# Editing a nanobody against a Parapedobacter DUF3168 protein

The target is a DUF3168 domain-containing protein from Parapedobacter, possibly just one domain of it.

Target sequence: MRTTLDITEILYGLVNVPEVTAIISGSTYRDERPENSAVQDVVCTSTTVDNEPFQEGVGYVNIHDPGTMPNHVWFKTVTGIIVPILKSHYVRNDYSLLVTNAAGPIKQEKQQGYFMSIRVRLKLYYNN

The binder is a nanobody, with three variable loops called CDR1, CDR2 and CDR3.

Starting sequence: EVQLVESGGGLVQAGGSLRLSCVASGITISNARLAWYRQPPGNERDWVATIIGDITLYADSVKGRFTVSRDNAKNTLYLQMNSLEPEDTATYYCWDAANRIWGQGTLVTVSS

Computed backbone of the complex, before any changes:
Amino acid sequence: MRTTLDITEILYGLVNVPEVTAIISGSTYRDERPENSAVQDVVCTSTTVDNEPFQEGVGYVNIHDPGTMPNHVWFKTVTGIIVPILKSHYVRNDYSLLVTNAAGPIKQEKQQGYFMSIRVRLKLYYNN
Amino acid sequence: EVQLVESGGGLVQAGGSLRLSCVASGITISNARLAWYRQPPGNERDWVATIIGDITLYADSVKGRFTVSRDNAKNTLYLQMNSLEPEDTATYYCWDAANRIWGQGTLVTVSS
């Protein structure tokens, strides 16, 4: 049985992979990264939009760089790896996923650094 | 259905080279995310290399020695392994990320 809370877990499972850890200096996290992290992190989060007969939700894969200036080359490289990982060419029995937007780099408000946000929409199927 | 069949493993002396092949059926590999993993005797599977489109990525332990490539006409993924070390001894597996399908594996033994 799947719930809308599974969106974060699906995104985490997709991006917590060697291909991503090989190109970032930090780690992949659910929901939040350590306060004042000084390394490059990936954070998976979700919000929920419930539609019958399928549960739908919006998720985010946020890519953080702690630099004082936006590192466009690095952000392009990392999104060039993560976006194809998210855009799987197969239909899964238990969910479908669409990358809808990739925005940034955006200056972080409360911490040094910049982030890009990859927005995804998921439909979750019951009985898988 | 998707099937992956590895070949090319064998016994080789340290410093030697081997080329592994992974023939795919049921998918077109040209845009697939494909990877090589290896499982040393008595250990977990470790990531070796990935190809996604034109991007190749390598574990630190094999950078500069191993090269992943594909031949779209033959629907075949390759792993060229040079400067082999005894620590490279493992069963090597081809993996298709989209379908979560493993091949049967091919054994590589590197003698000192």
């Amino acid at each position: 049985m799947r719930t809308t809370l599974d969106i974060t877990e699906i995104l985490y499972g997709l991006v917590n992979v060697p291909e991503v850890t090989a190109i970032i200096s930090g780690s992949t996290y659910r929901d939040e990264r350590p306060e004042n992290s000084a390394v490059q992190d990936v954070v998976c989060t979700s919000t929920t939009v419930d539609n019958e007969p399928f549960q739908e939700g919006v998720g985010y894969v946020n890519i953080h760089d702690p630099g004082t200036m936006p590192n466009h080359v690095w952000f392009k490289t990392v999104t060039g790896i993560i976006v194809p990982i998210l855009k799987s060419h197969y239909v899964r029995n238990d969910y479908s996923l669409l990358v809808t937007n990739a925005a940034g780099p955006i200056k972080q408000e409360k911490q040094q650094g910049y982030f890009m946000s990859i927005r995804v929409r998921l439909k979750l199927y019951y009985n898988n | 259905e998707v099937q992956l069949v590895e070949s090319g493993g064998g016994l080789v002396q340290a410093g030697g080279s081997l080329r592994l092949s992974c023939v795919a059926s049921g998918i077109t590999i040209s845009n697939a995310r494909l990877a090589w993993y290896r499982q040393p005797p008595g250990n977990e599977r470790d990531w070796v290399a990935t190809i996604i489109g034109d991007i190749t990525l390598y574990a630190d332990s094999v950078k500069g020695r191993f090269t992943v490539s594909r031949d779209n006409a033959k629907n075949t993924l390759y792993l060229q392994m040079n400067s082999l070390e005894p620590e490279d001894t493992a069963t090597y597996y081809c993996w298709d990320a989209a379908n979560r399908i493993w091949g049967q594996g091919t054994l590589v033994t590197v003698s000192s």

The target's site is mostly helical. It combines nonpolar residues, including Pro18, Ile81, Pro84 and Ile85, with polar Ser88 and His89, acidic Glu19 and basic Arg92. Numbering runs sequentially along each chain, not by an antibody scheme.

All structures and binding effects here come from computation alone, with nothing measured. Each trial edits the incumbent, the best nanobody so far, and is compared with it.

## Trial 1: Ile55Leu + Ala98Gly

What follows from shifting a side-chain branch in CDR2 and removing a methyl group in CDR3?

Result: The pair is favored by the calculation and enters the incumbent. Ile55 rests on the target's Ile81, whereas Leu55 meets Pro84. Ala98 lies against the target's Tyr90, while Gly98 just grazes Arg92. The binder's framework Trp47 also loses touch with target Ala22. Leucine may fit the helix better, but either edit could explain the gain.

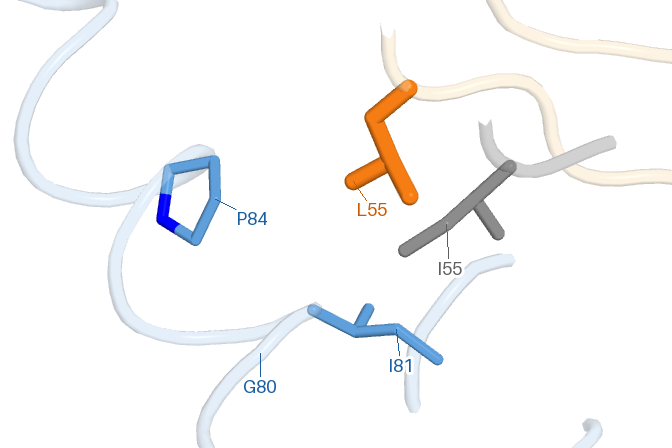
Ile55Leu beside target Gly80, Ile81 and Pro84, with the old side chain gray, the new one orange and target residues blue. Throughout, dashed lines are the polar contacts of just the one model drawn; a bond that most other predictions lack is treated as absent in the text.

## Trial 2: Arg33Tyr + Arg100Lys

What if one arginine, in CDR1, becomes aromatic and another, in CDR3, becomes lysine?

Result: The edits are predicted to be helpful, and both are carried forward. Arg33 forms a salt bridge with the target's Glu19, touches Ile85 and hydrogen-bonds to His89. Tyr33 hydrogen-bonds to Glu19 and lays its ring against Glu19, Ile85, Ser88 and His89. Arg100 sits near the target's equally positive Arg92, while Lys100 makes no lasting contact. Broader packing, reduced repulsion or both may contribute.

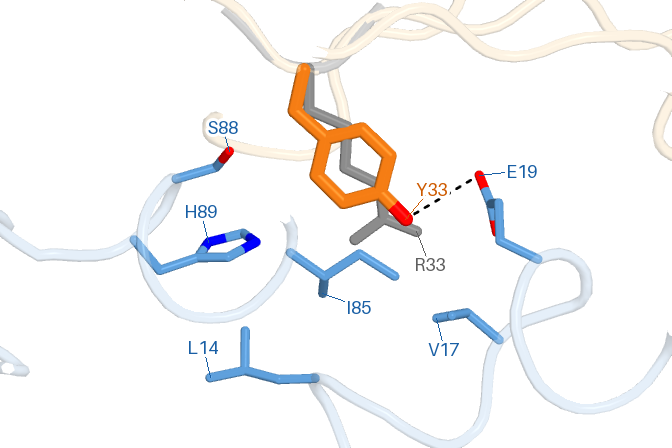
Arg33Tyr among target Glu19, Ile85, Ser88 and His89.

## Trial 3: Ala35Tyr + Leu57Val

How does a larger CDR1 residue combine with a smaller CDR2 residue?

Result: The calculation strongly disfavors them, and the incumbent stays. No reliable complex emerges, so new contacts are unknown. Ala35 only brushes the target's Glu19, and Leu57 lies against Glu19 and Ile81. Tyrosine may crowd that area, or valine may fall short of it.

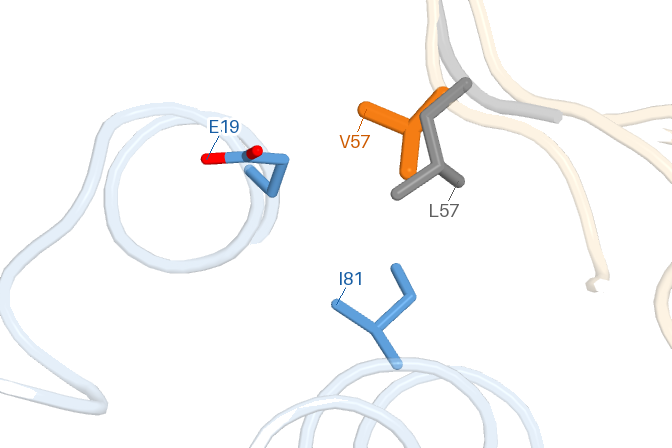
Leu57Val near target Glu19 and Ile81.

## Trial 4: Tyr33Lys + Ile52Leu

What about a positive charge at position 33, with an isomer swap in CDR2?

Result: This is predicted to be very harmful and is dropped. The binding mode becomes uncertain. Lysine could pair with the target's Glu19, but lacks the flat ring that covers Ile85 and His89. The second edit also reshapes Ile52's contact with target Pro84 and Ile85.

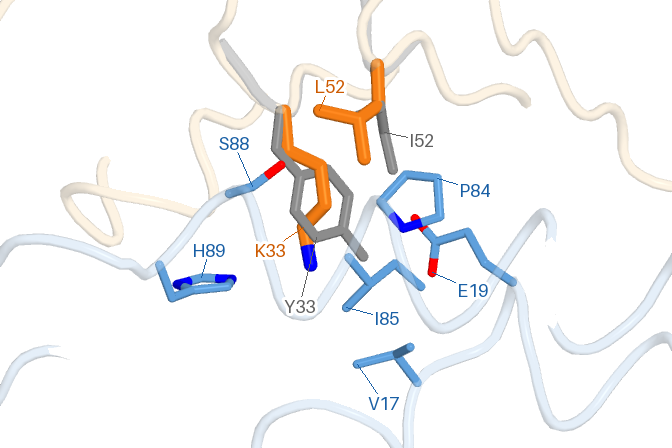
Tyr33Lys + Ile52Leu overlaid on the incumbent's pose, near target Glu19, Pro84, Ile85 and His89.

## Trial 5: Tyr33Ser + Leu55Ile

How do a small hydroxyl side chain at 33 and the original isoleucine at 55 fare?

Result: Both are discarded, being heavily disfavored by the calculation. The nanobody has no dependable placement. Serine is probably too short to bring its hydroxyl to the target's Glu19, and Ile55 may give up leucine's contact with target Pro84.

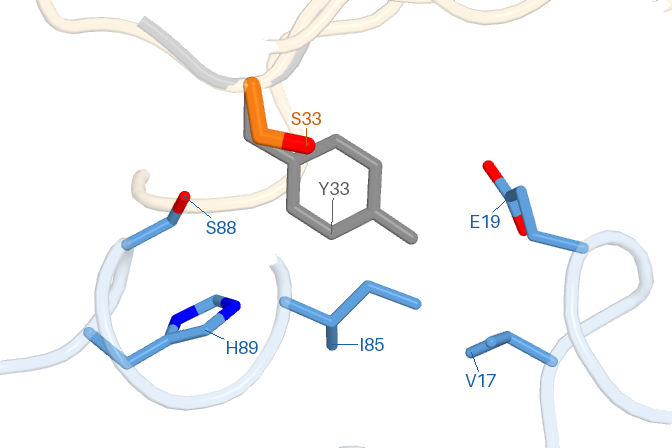
Tyr33Ser on the incumbent's pose, with target Glu19, Ile85, Ser88 and His89.

## Trial 6: Tyr33Leu + Thr50Ile

What happens when two hydroxyl-bearing residues turn nonpolar?

Result: The predicted harm is large, leaving the incumbent unchanged. Tyr33 and CDR2's Thr50 both hydrogen-bond to the target's Glu19, which neither replacement side chain can do. Covering a carboxylate without polar partners is costly, and may explain why no convincing complex forms.

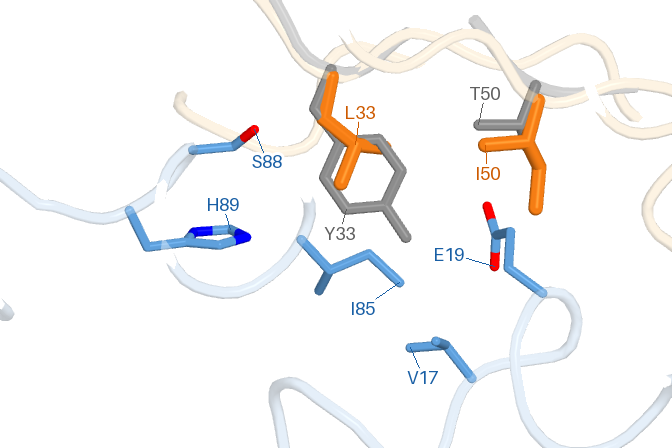
Tyr33Leu + Thr50Ile superposed on the incumbent's pose, around target Glu19, Ile85 and His89.

## Trial 7: Thr50Leu + Ala97Pro

What does leucine at 50 do alongside a proline in CDR3?

Result: The calculation sharply disfavors the pair, and neither is kept. The pose is unresolved. Leucine removes Thr50's hydrogen bond to the target's Glu19. Ala97 scarcely reaches target His89, but proline could still matter by bending the loop.

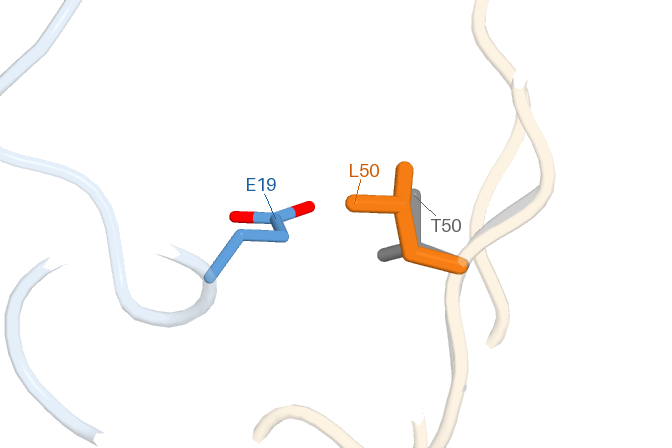
Thr50Leu placed on the incumbent's pose, beside target Glu19.

## Trial 8: Thr50Leu + Leu57Lys

Suppose position 50 turns nonpolar while 57 gains a charge?

Result: The variant is predicted to be severely harmful and is set aside. Its docking is unreliable. Lysine might in principle replace Thr50 as a partner for the target's Glu19, but it also puts a charge where Leu57 covers the target's nonpolar Ile81.

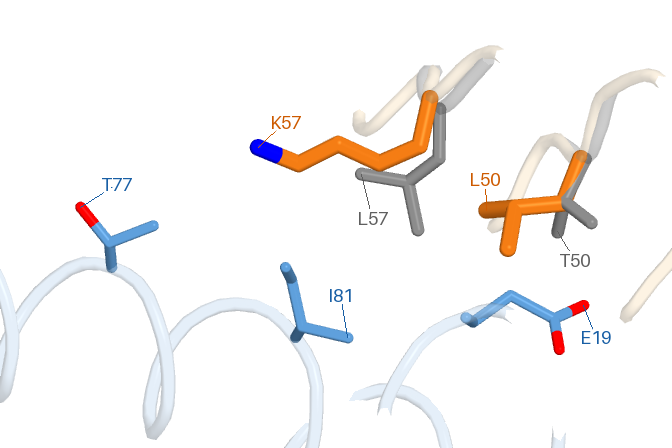
Leu57Lys + Thr50Leu laid over the incumbent's pose, near target Glu19, Thr77 and Ile81.

## Trial 9: Tyr33Gly + Gly98Pro

What if CDR1 gains flexibility and CDR3 loses some?

Result: The incumbent holds, as the calculation strongly disfavors this combination. No trustworthy pose remains. Glycine removes Tyr33's entire side chain from the interface. In the incumbent, Gly98's backbone hydrogen-bonds to the target's Arg92, a geometry that proline might distort.

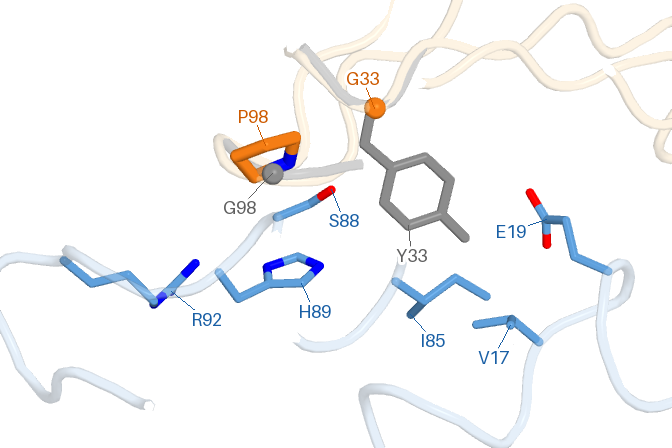
Tyr33Gly + Gly98Pro on the incumbent's pose, with target Glu19, Ile85, His89 and Arg92.

## Trial 10: Ile29Val + Ile52Leu

How do two conservative hydrophobic swaps compare?

Result: They are predicted to be harmless but bring no clear gain, so are not adopted. CDR1 position 29 has no persistent target contact with either residue. Leu52 packs against the target's Pro84 and Ile85 just as Ile52 does. That tolerance suggests Tyr33Lys was the main problem in trial 4.

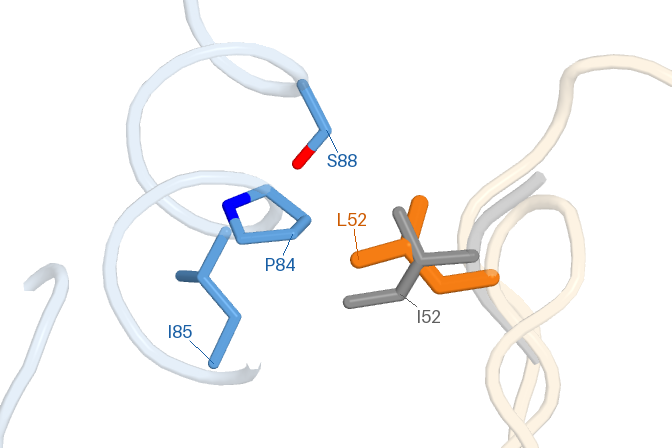
Ile52Leu beside target Pro84, Ile85 and Ser88.

## Trial 11: Ala35Tyr + Gly98Asn

What comes of giving two tiny residues larger, polar side chains?

Result: The pair is strongly disfavored by the calculation and rejected. The complex cannot be placed with confidence. Tyr35 appears in trial 3 too, hinting at limited room near the target's Glu19, though Asn98 could also disturb the backbone bond to target Arg92.

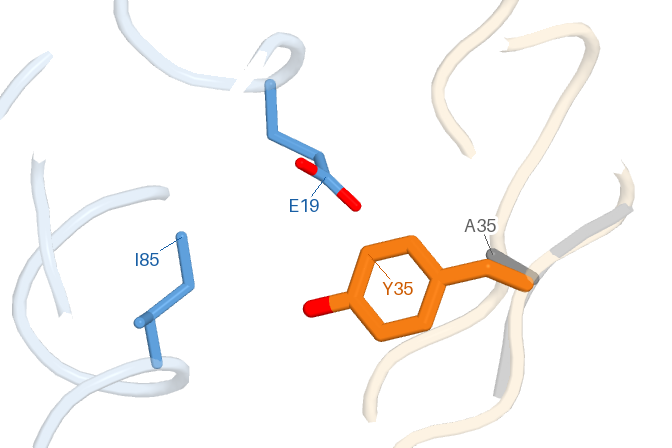
Ala35Tyr overlaid on the incumbent's pose, near target Glu19 and Ile85.

## Trial 12: Leu55Val + Gly98Ala

What if position 55 shrinks and 98 returns to alanine?

Result: This is predicted to be harmful, though less drastically, and the incumbent remains. Val55 loses leucine's packing on the target's Pro84 and only skims Gly80 and Ile81. Ala98 keeps the backbone bond to target Arg92, and the binder's Trp47 regains target Ala22. Valine's shorter reach therefore looks the likelier cause.

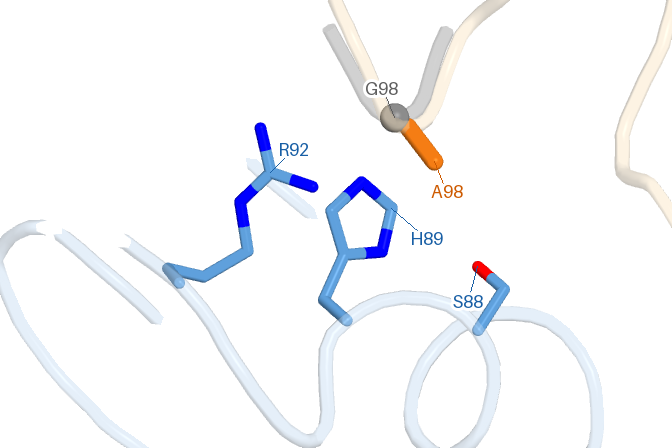
Gly98Ala near target Ser88, His89 and Arg92.

## Trial 13: Tyr33Leu + Ala35Leu

How do two leucines in CDR1 fare?

Result: The calculation heavily disfavors them, so neither advances. There is no credible binding pose. Leu33 cannot supply tyrosine's hydrogen bond to the target's Glu19, and Leu35 probably adds greasy bulk beside that same charge.

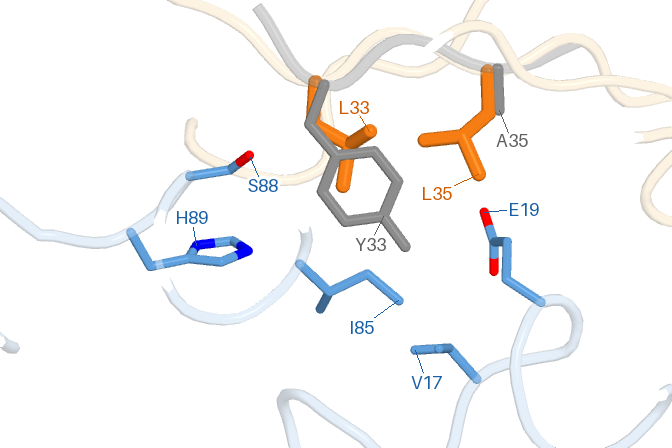
Tyr33Leu + Ala35Leu on the incumbent's pose, around target Glu19, Ile85 and His89.

## Trial 14: Ala35Met + Ile52Tyr

What is the effect of enlarging both 35 and 52?

Result: Large harm is predicted, and the incumbent stands. The modelled docking is uncertain. Methionine may not fit where alanine does, and tyrosine may be too large for Ile52's place against the target's Pro84 and Ile85.

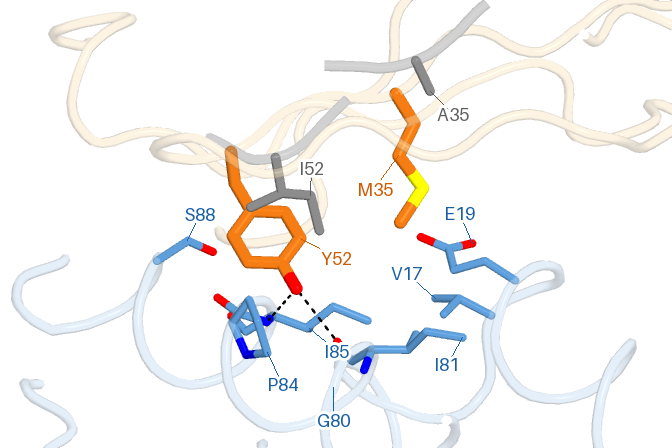
Ile52Tyr + Ala35Met near target Glu19, Ile81, Pro84 and Ile85.

## Trial 15: Ile52Leu + Leu55Gly

What happens with leucine at 52 and glycine at 55?

Result: The edits are sharply disfavored by the calculation and left behind. No firm pose is found. Since Leu52 is tolerated in trial 10, suspicion falls on Gly55, which has no side chain to cover the target's Pro84 and may loosen CDR2.

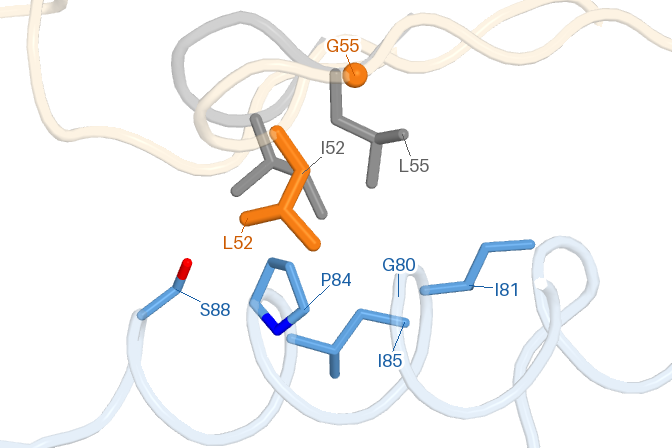
Ile52Leu + Leu55Gly superposed on the incumbent's pose, beside target Ile81, Pro84 and Ile85.

## Trial 16: Tyr33Lys + Gly98Glu

What if both positions take charges opposite to their target neighbours?

Result: The pair is predicted to be very harmful and is not retained. On paper, lysine complements the target's Glu19 and glutamate its Arg92, but no reliable structure supports either salt bridge. Losing Tyr33's ring may outweigh any attraction.

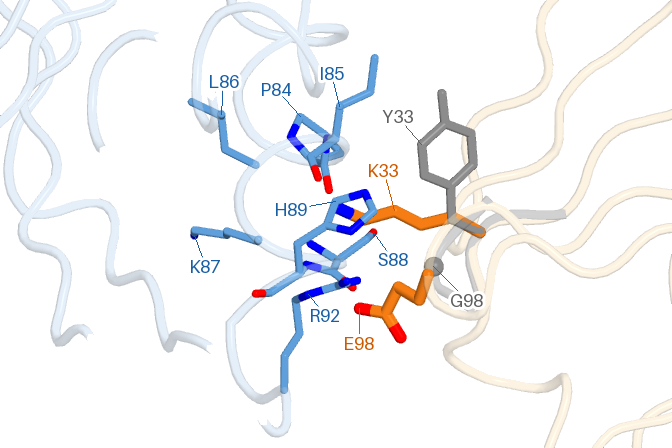
Tyr33Lys + Gly98Glu laid over the incumbent's pose, near target Ile85, Ser88, His89 and Arg92.

## Trial 17: Ala35Met + Thr50Arg

How does arginine at 50 combine with methionine at 35?

Result: The calculation strongly disfavors this variant, and the incumbent is kept. Its placement is doubtful. Arginine suits the charge of the target's Glu19, but compact Thr50 already reaches that residue, so two long side chains may overfill the space.

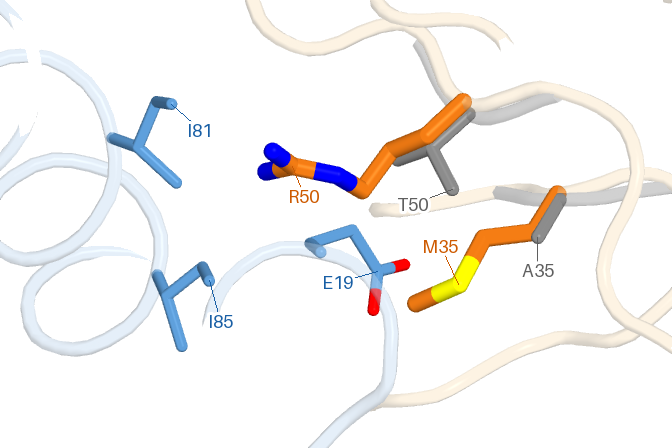
Thr50Arg + Ala35Met on the incumbent's pose, with target Glu19, Ile81 and Ile85.

## Trial 18: Thr50Asn + Leu57Ile

What about keeping 50 polar and 57 hydrophobic while changing their shapes?

Result: Substantial harm is predicted, and both edits are dropped. Asparagine could still hydrogen-bond to the target's Glu19, and isoleucine could still meet its Ile81, yet no dependable complex appears. The incumbent's contacts do not explain so large an effect.

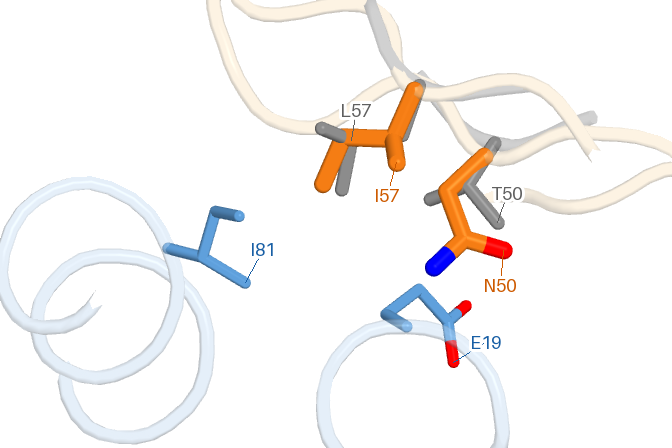
Leu57Ile + Thr50Asn overlaid on the incumbent's pose, near target Glu19 and Ile81.

## The final design

The best design comes from trial 2 and carries Arg33Tyr + Ile55Leu + Ala98Gly + Arg100Lys. It is strongly favored over the start by the calculation, and its interface is predicted with confidence.

Final sequence: EVQLVESGGGLVQAGGSLRLSCVASGITISNAYLAWYRQPPGNERDWVATIIGDLTLYADSVKGRFTVSRDNAKNTLYLQMNSLEPEDTATYYCWDAGNKIWGQGTLVTVSS

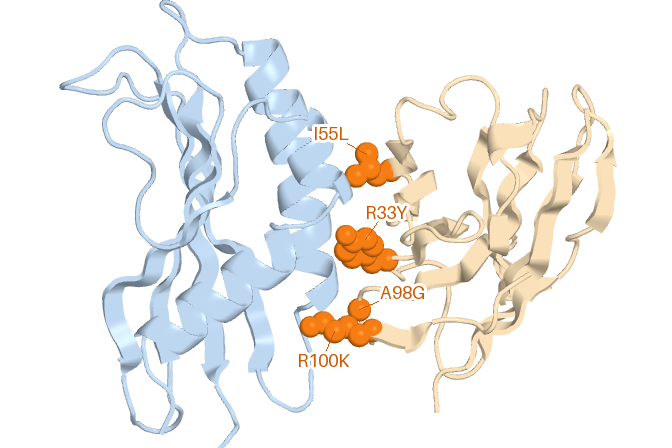
The final complex, with the target pale blue, the binder pale orange and side chains that differ from the start as orange spheres.

## What this target wants

The predictions favor hydroxyl partners for the target's Glu19: compact Thr50, and Tyr33, whose ring also covers target Ile85, Ser88 and His89. They favor mid-sized hydrophobic side chains in CDR2, with isoleucine or leucine at 52 against target Pro84 and Ile85, Leu55 on Pro84, and Leu57 on Glu19 and Ile81.

The framework's Tyr37 and Trp47, never edited, cover the target's Pro18. In CDR3, the models support a small residue at 98 whose backbone bonds to target Arg92, and lysine at 100, which stays clear of that charge.

The calculation disfavors variants that enlarge Ala35, shorten Leu55, or replace Tyr33, Thr50 or Leu57, even with charges that complement the target. Because every edit comes in a pair, these single-position preferences remain inferences.